Substitutions in a minibinder against the pathogenicity locus protein

The target is the pathogenicity locus protein from the Terrabacteria group.

Target sequence: MKSELTKIPGIGNNMAEHLIKAGYPTIESLKGKSPDDVYAADCAAQGVIVDRCALYCYRLALHYADHGGQLPPNKQNWWDWKG

Starting binder sequence: QSPKEIIDKTVEIAEKKLPKEYRRRLRRALKLIRKAREKAEQGDSEADEALGEAEEMFAPLLQDALEAYKEGNEAALEQILQALEDLAEAVADQ

Backbone model:
Amino acid sequence: MKSELTKIPGIGNNMAEHLIKAGYPTIESLKGKSPDDVYAADCAAQGVIVDRCALYCYRLALHYADHGGQLPPNKQNWWDWKG
Amino acid sequence: QSPKEIIDKTVEIAEKKLPKEYRRRLRRALKLIRKAREKAEQGDSEADEALGEAEEMFAPLLQDALEAYKEGNEAALEQILQALEDLAEAVADQ
């Protein structure tokens, strides 16, 4: 079964599973959250340090959730959220 | 040193160190990146910019995967390989 989270660019089944386990099962649940907090929750849920590229994915995901699925023209891919 | 040269060098090291299963996934991702580079060389400037950014990210991610493998951190290794696959698939679809 495919999660609605996979509508977010850069969020495939693996990252959607990370988000669900971390306590963010829906796009709505991401609204108003901090990407650093989501990343920390992901690491805690996994019991390991997740690679930093997940933080970039979560920066995109939170902007997506907060802005009705819209992203800046120059930041359409998760790797654009590195800095 | 070009992004292609950096990627090729890092892949050569990874082919010697990673288990066969991970090498197969890496080769698939690399094939997609090389295909995207061929398409960009046909003059698609938007694809070229997106590809350049992805290529810059590929080598650091691969280095992270090698480090995760060395440390026995299988969860990070899987997450990084998924990120490499997502990166490659995203640029190939453009």

All structures and effects on binding described here are computed predictions rather than measurements.

1. Introduced into the starting binder, E53→K produces a predicted gain in binding. The starting design cannot be placed reliably on the target, but the variant can, with K53 on helix 3 just grazing target D80. Reversing the charge may relieve repulsion from that aspartate, though so light a contact is thin evidence. This variant becomes the parent sequence, the best design so far, on which further substitutions are made.

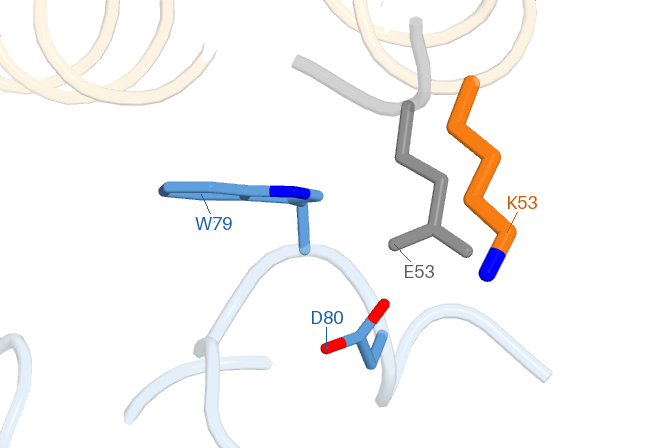
E53→K near target W79 and D80, with the old side chain gray, the new one orange and target residues blue. In every panel, a dashed line is a polar contact in that particular model; the text goes by what most predictions agree on, which may be fewer bonds.

2. Set against the parent sequence, Q79→F is predicted to underperform it. Binder Q79, on helix 4, rests against target V50 and D51 and hydrogen-bonds to the D51 backbone. Phenylalanine cannot make that bond, which may explain why the variant finds no dependable binding position.

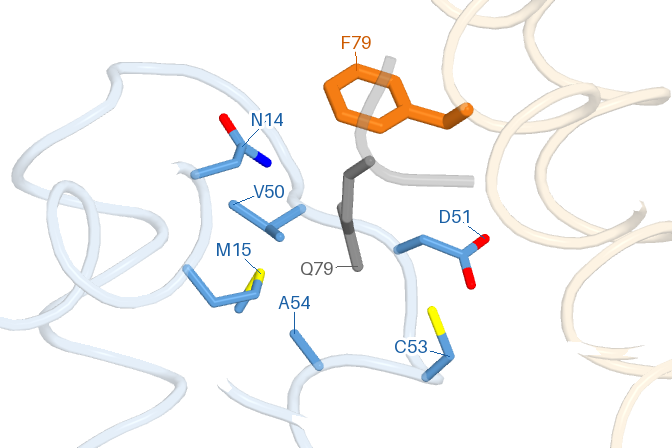
Q79→F laid onto the earlier design's pose, with target N14, M15, V50, D51, C53 and A54.

3. Carrying A76→M, the binder is expected to attach far less firmly. Binder A76, on helix 4, only brushes target I49, and with methionine the complex becomes uncertain. A light contact need not mean spare room, and the longer side chain probably crowds the target.

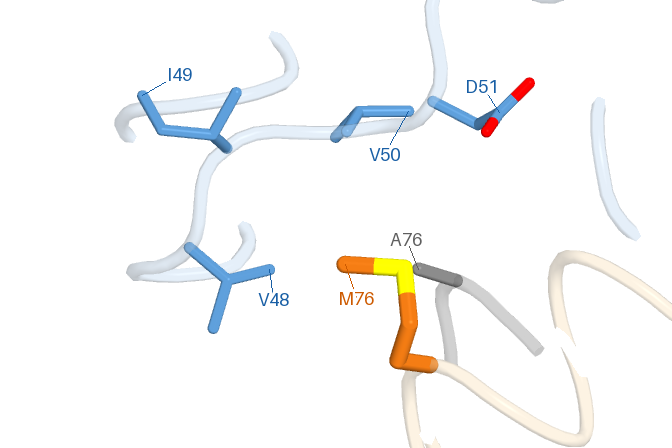
A76→M with target V48, I49, V50 and D51.

4. Introduced into the parent sequence, L87→G produces a large predicted loss in binding. This helix 4 leucine lies against target W78 and W79, and without it no reliable pose emerges. Glycine removes a hydrophobic partner for both rings and tends to destabilize helices, so either effect could contribute.

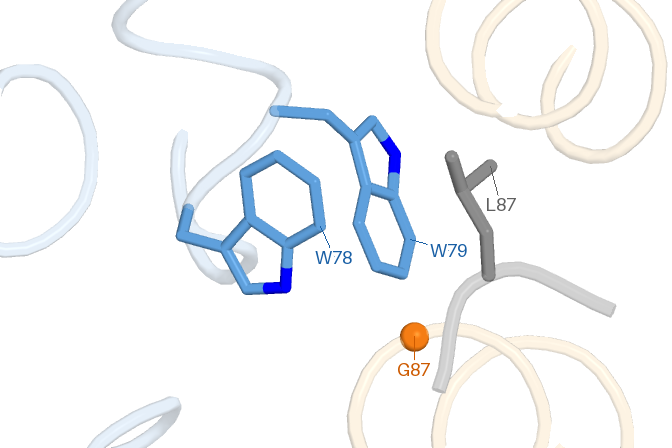
L87→G with target W78 and W79.

5. The pair Q79→F and A83→M is predicted to fall far short of the parent sequence. In the parent, Q79 engages target V50 and D51, while A83, one helical turn along, meets target W78. The variant has no trustworthy placement. It fares worse than Q79→F alone, suggesting that methionine adds a cost in this setting.

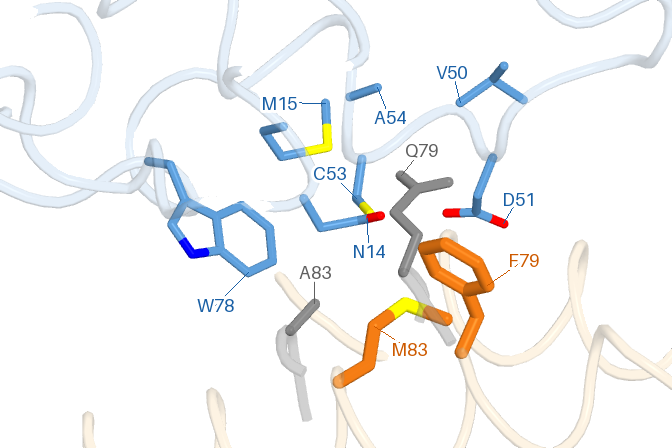
Q79→F and A83→M laid onto the earlier design's pose, with target N14, M15, V50, D51, C53, A54 and W78.

6. Carrying P60→E and A83→M, the binder is expected to attach about as firmly as before. On helix 3, P60 has no consistent partner, whereas E60 forms a salt bridge with target K82. Binder M83 reaches target C53 as well as W78, and binder A54 now meets target W79. However, binder loop residue N73 loses its contact with target V48 and its hydrogen bond to the I49 backbone. Gains and losses may cancel, and the parent sequence stays.

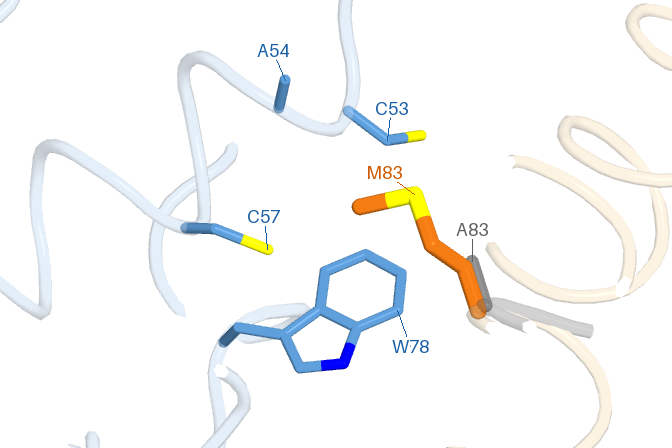
A83→M with target C53, A54, C57 and W78.

7. Introduced together, D64→H and A75→K produce a large predicted loss in binding. In the parent, D64 on helix 3 sits against the like-charged target D51, and A75 on helix 4 grazes target Q46. The variant's placement is too uncertain to interpret, and this trial alone cannot assign the loss to either substitution.

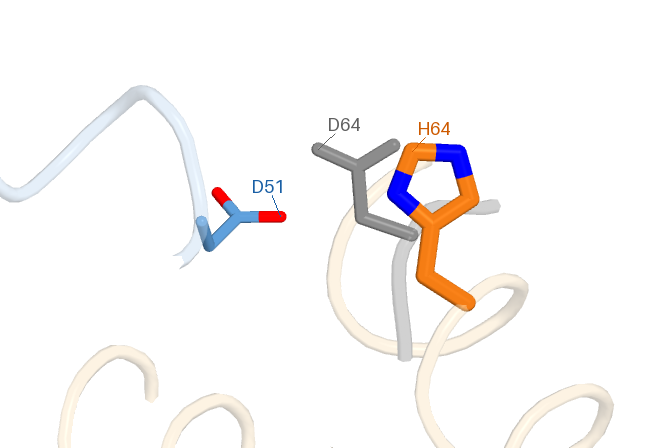
D64→H with target D51.

8. The pair P60→E and D86→N is predicted to outperform the parent sequence by a wide margin. Binder E60 again supplies a salt bridge to target K82. On helix 4, D86 only skims target W78 and W79, whereas the neutral amide N86 hydrogen-bonds to W78. Binder A54 and V91 also settle against target W79. Removing a charge may let the helix fit the tryptophans better, but neither substitution is tested alone, so the credit belongs to the pair. Both join the parent sequence.

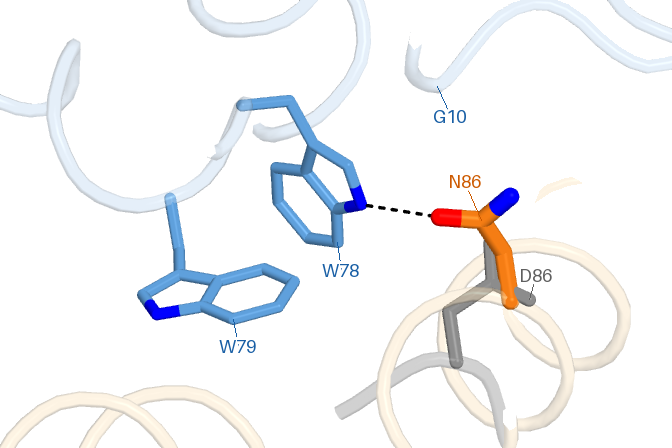
D86→N with target G10, W78 and W79.

9. Carrying Q79→F, the updated binder is expected to attach less firmly. Here Q79 contacts target H18, V50 and D51, and phenylalanine extends that reach to target M15, C53 and A54. Yet the bond to the D51 backbone disappears, binder N73 releases target V48 and I49, and binder A83 leaves target W78. The ring seems to gain its contacts at its neighbors' expense, and it is not kept.

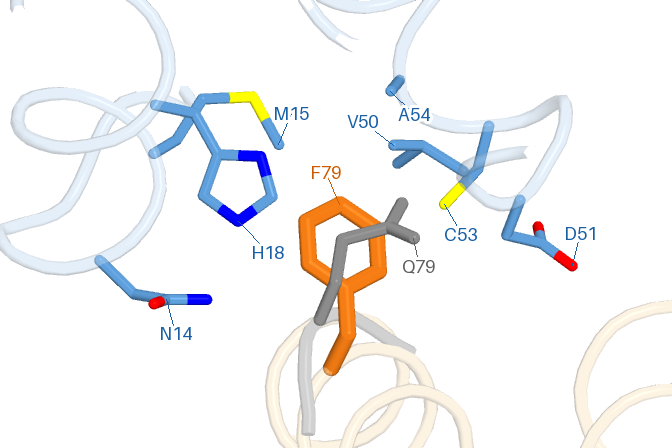
Q79→F with target N14, M15, H18, V50, D51, C53 and A54.

10. Introduced into the parent sequence, D64→H produces a predicted gain in binding. Aspartate places a negative charge beside target D51, while histidine keeps the contact and adds a hydrogen bond, plausibly turning repulsion into attraction. This casts suspicion on A75→K in trial 7, although the parent has changed since then. H64 is carried forward.

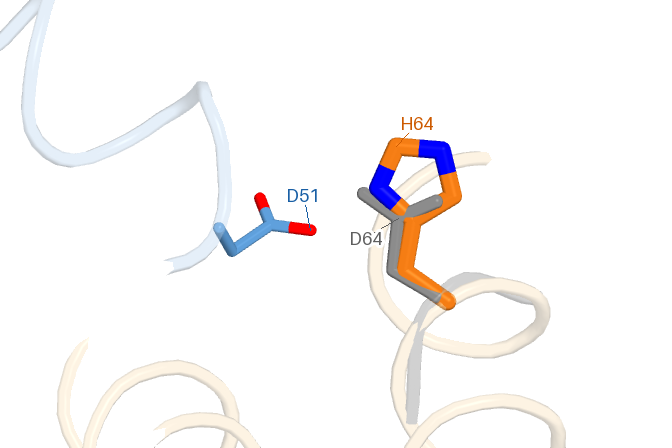
D64→H beside target D51.

11. Compared with the parent sequence, the pair N73→S and A83→M is predicted to perform far worse. The shorter serine keeps neither the contact with target V48 nor the bond to the I49 backbone, and binder Q79 no longer nestles against target V50 and D51. Binder M83 adds target C53 to its W78 contact, binder N86 meets target G10, and binder Q94 hydrogen-bonds to target N77. These additions apparently cannot offset the losses, and the two substitutions' effects remain entangled.

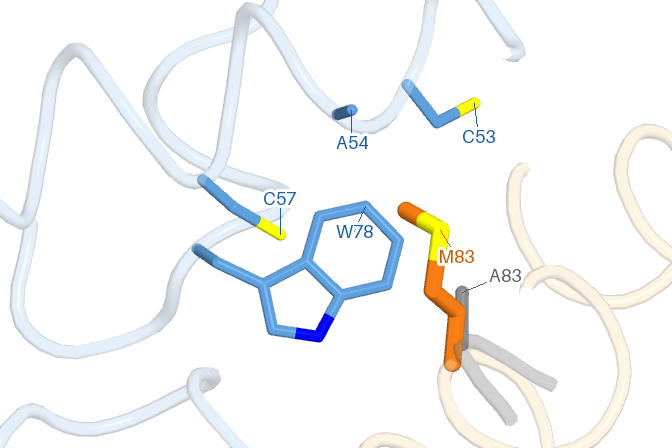
A83→M with target C53, A54, C57 and W78.

12. Carrying E60→D, the binder is expected to attach with roughly equal firmness. Both acids form the salt bridge with target K82, suggesting that this interaction tolerates a shorter side chain. The parent sequence keeps E60.

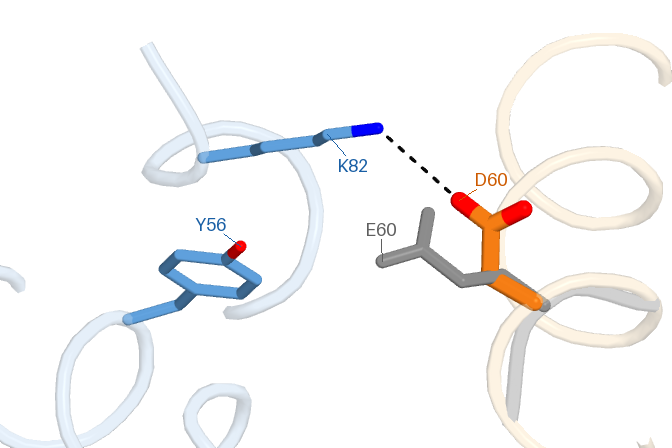
E60→D with target Y56 and K82.

13. Introduced into the parent sequence, Q79→G produces a large predicted loss in binding. Glutamine fits against target M15, V50 and D51 and bonds to the D51 backbone, whereas glycine merely grazes target N14. Binder N73 also loses its hold on target V48 and I49. Since both a larger and a smaller residue fare worse, position 79 probably needs glutamine's combination of shape and hydrogen bonding.

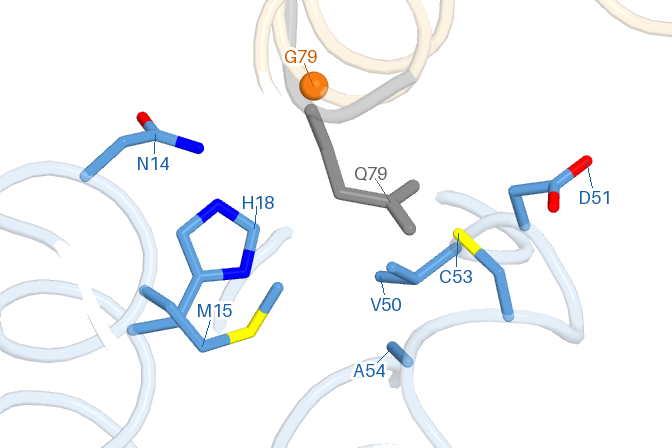
Q79→G with target N14, M15, H18, V50, D51, C53 and A54.

14. The pair Q82→T and A90→M, both on helix 4, is predicted to trail far behind the parent sequence. Binder Q82 lies against target N14 and hydrogen-bonds to its backbone, but threonine makes no lasting contact. Binder A90 meets target W79, while methionine only brushes target G10 and W78. The binder shifts, separating its N73 from target V48 and I49 and its Q79 from target M15. The lost bond, the added bulk or both could be responsible.

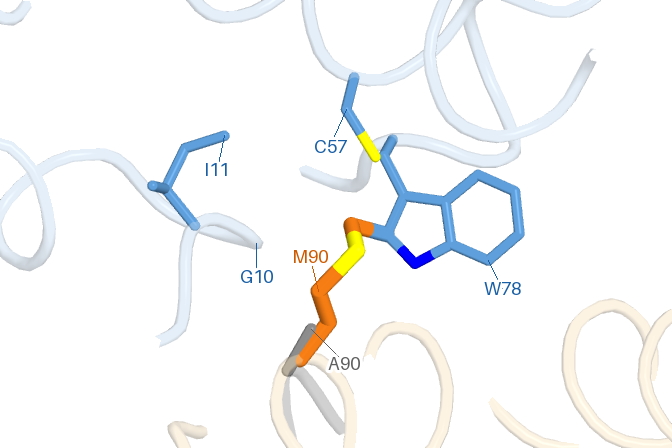
A90→M with the old binder laid onto the new pose, showing target G10, I11, C57 and W78.

15. Carrying A90→L, the binder is expected to attach much less firmly. Leucine contacts target W79 just as alanine does, and the only contact lost is between binder Q79 and target M15. Extra bulk may nudge helix 4, but the contacts do not explain a loss this large.

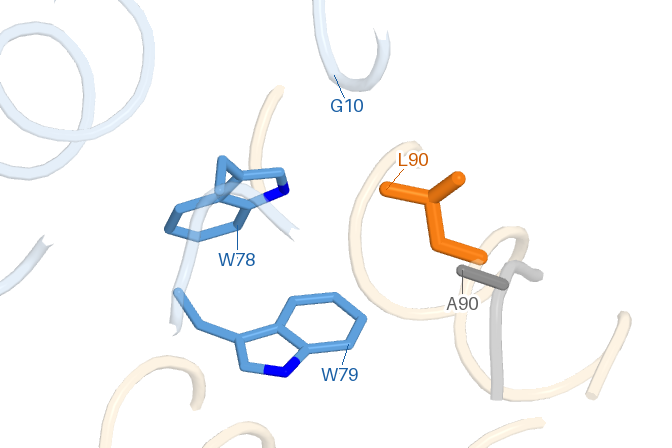
A90→L with target G10, W78 and W79.

16. Introduced together, H64→E and Q79→K produce a large predicted loss in binding. Both original residues hydrogen-bond to target D51, and the variant has no reliable bound arrangement. Glutamate probably restores repulsion, while lysine lacks glutamine's amide, but their effects are not separated here.

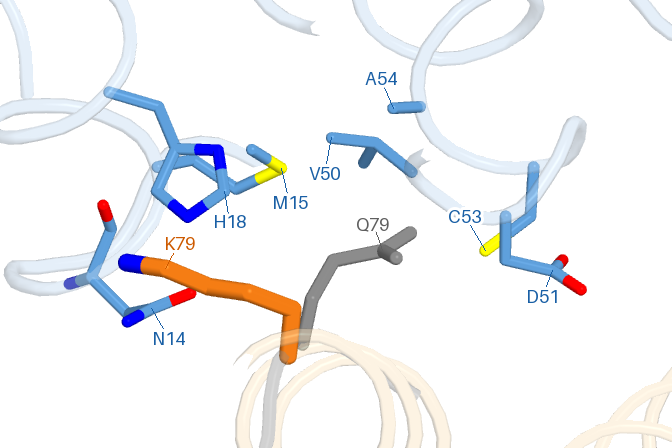
Q79→K laid onto the earlier design's pose, with target N14, M15, H18, V50, D51, C53 and A54.

The best design overall comes from trial 10 and carries E53→K, P60→E, D64→H and D86→N. Its interface is modelled with confidence, and it is predicted to bind far better than the starting binder.

Final sequence: QSPKEIIDKTVEIAEKKLPKEYRRRLRRALKLIRKAREKAEQGDSEADEALGKAEEMFAELLQHALEAYKEGNEAALEQILQALENLAEAVADQ

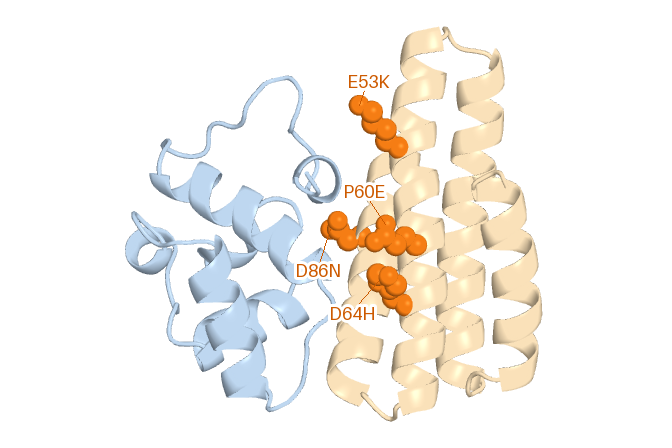
The whole final complex, with the target pale blue, the binder pale orange and side chains that differ from the start as orange spheres.

The predictions favor a binder that covers target W78 and W79 with a hydrophobic face, here formed by binder A54, M57 and L61 on helix 3 and A83, L87, A90 and V91 on helix 4. Size appears to matter: leucine suits position 87, alanine suits 90, and no variant with methionine at 83 improves on its parent. Nearer target I49, binder position 76 also favors a small side chain.

Around this face, the predictions favor well-placed hydrogen bonds. Binder N73, Q79 and Q82 reach the target backbone at I49, D51 and N14, respectively, and binder H64 pairs with target D51. An acid at binder position 60 for target K82 is favored in combination with asparagine at 86 for target W78. Lysine is preferred to glutamate at binder position 53, though it is not among the final interface contacts.

The predictions argue against an acid at binder position 64, added bulk at 76 or 90, glycine at 87, replacing Q79, and gaining new contacts at the cost of the hydrogen bonds to the target backbone.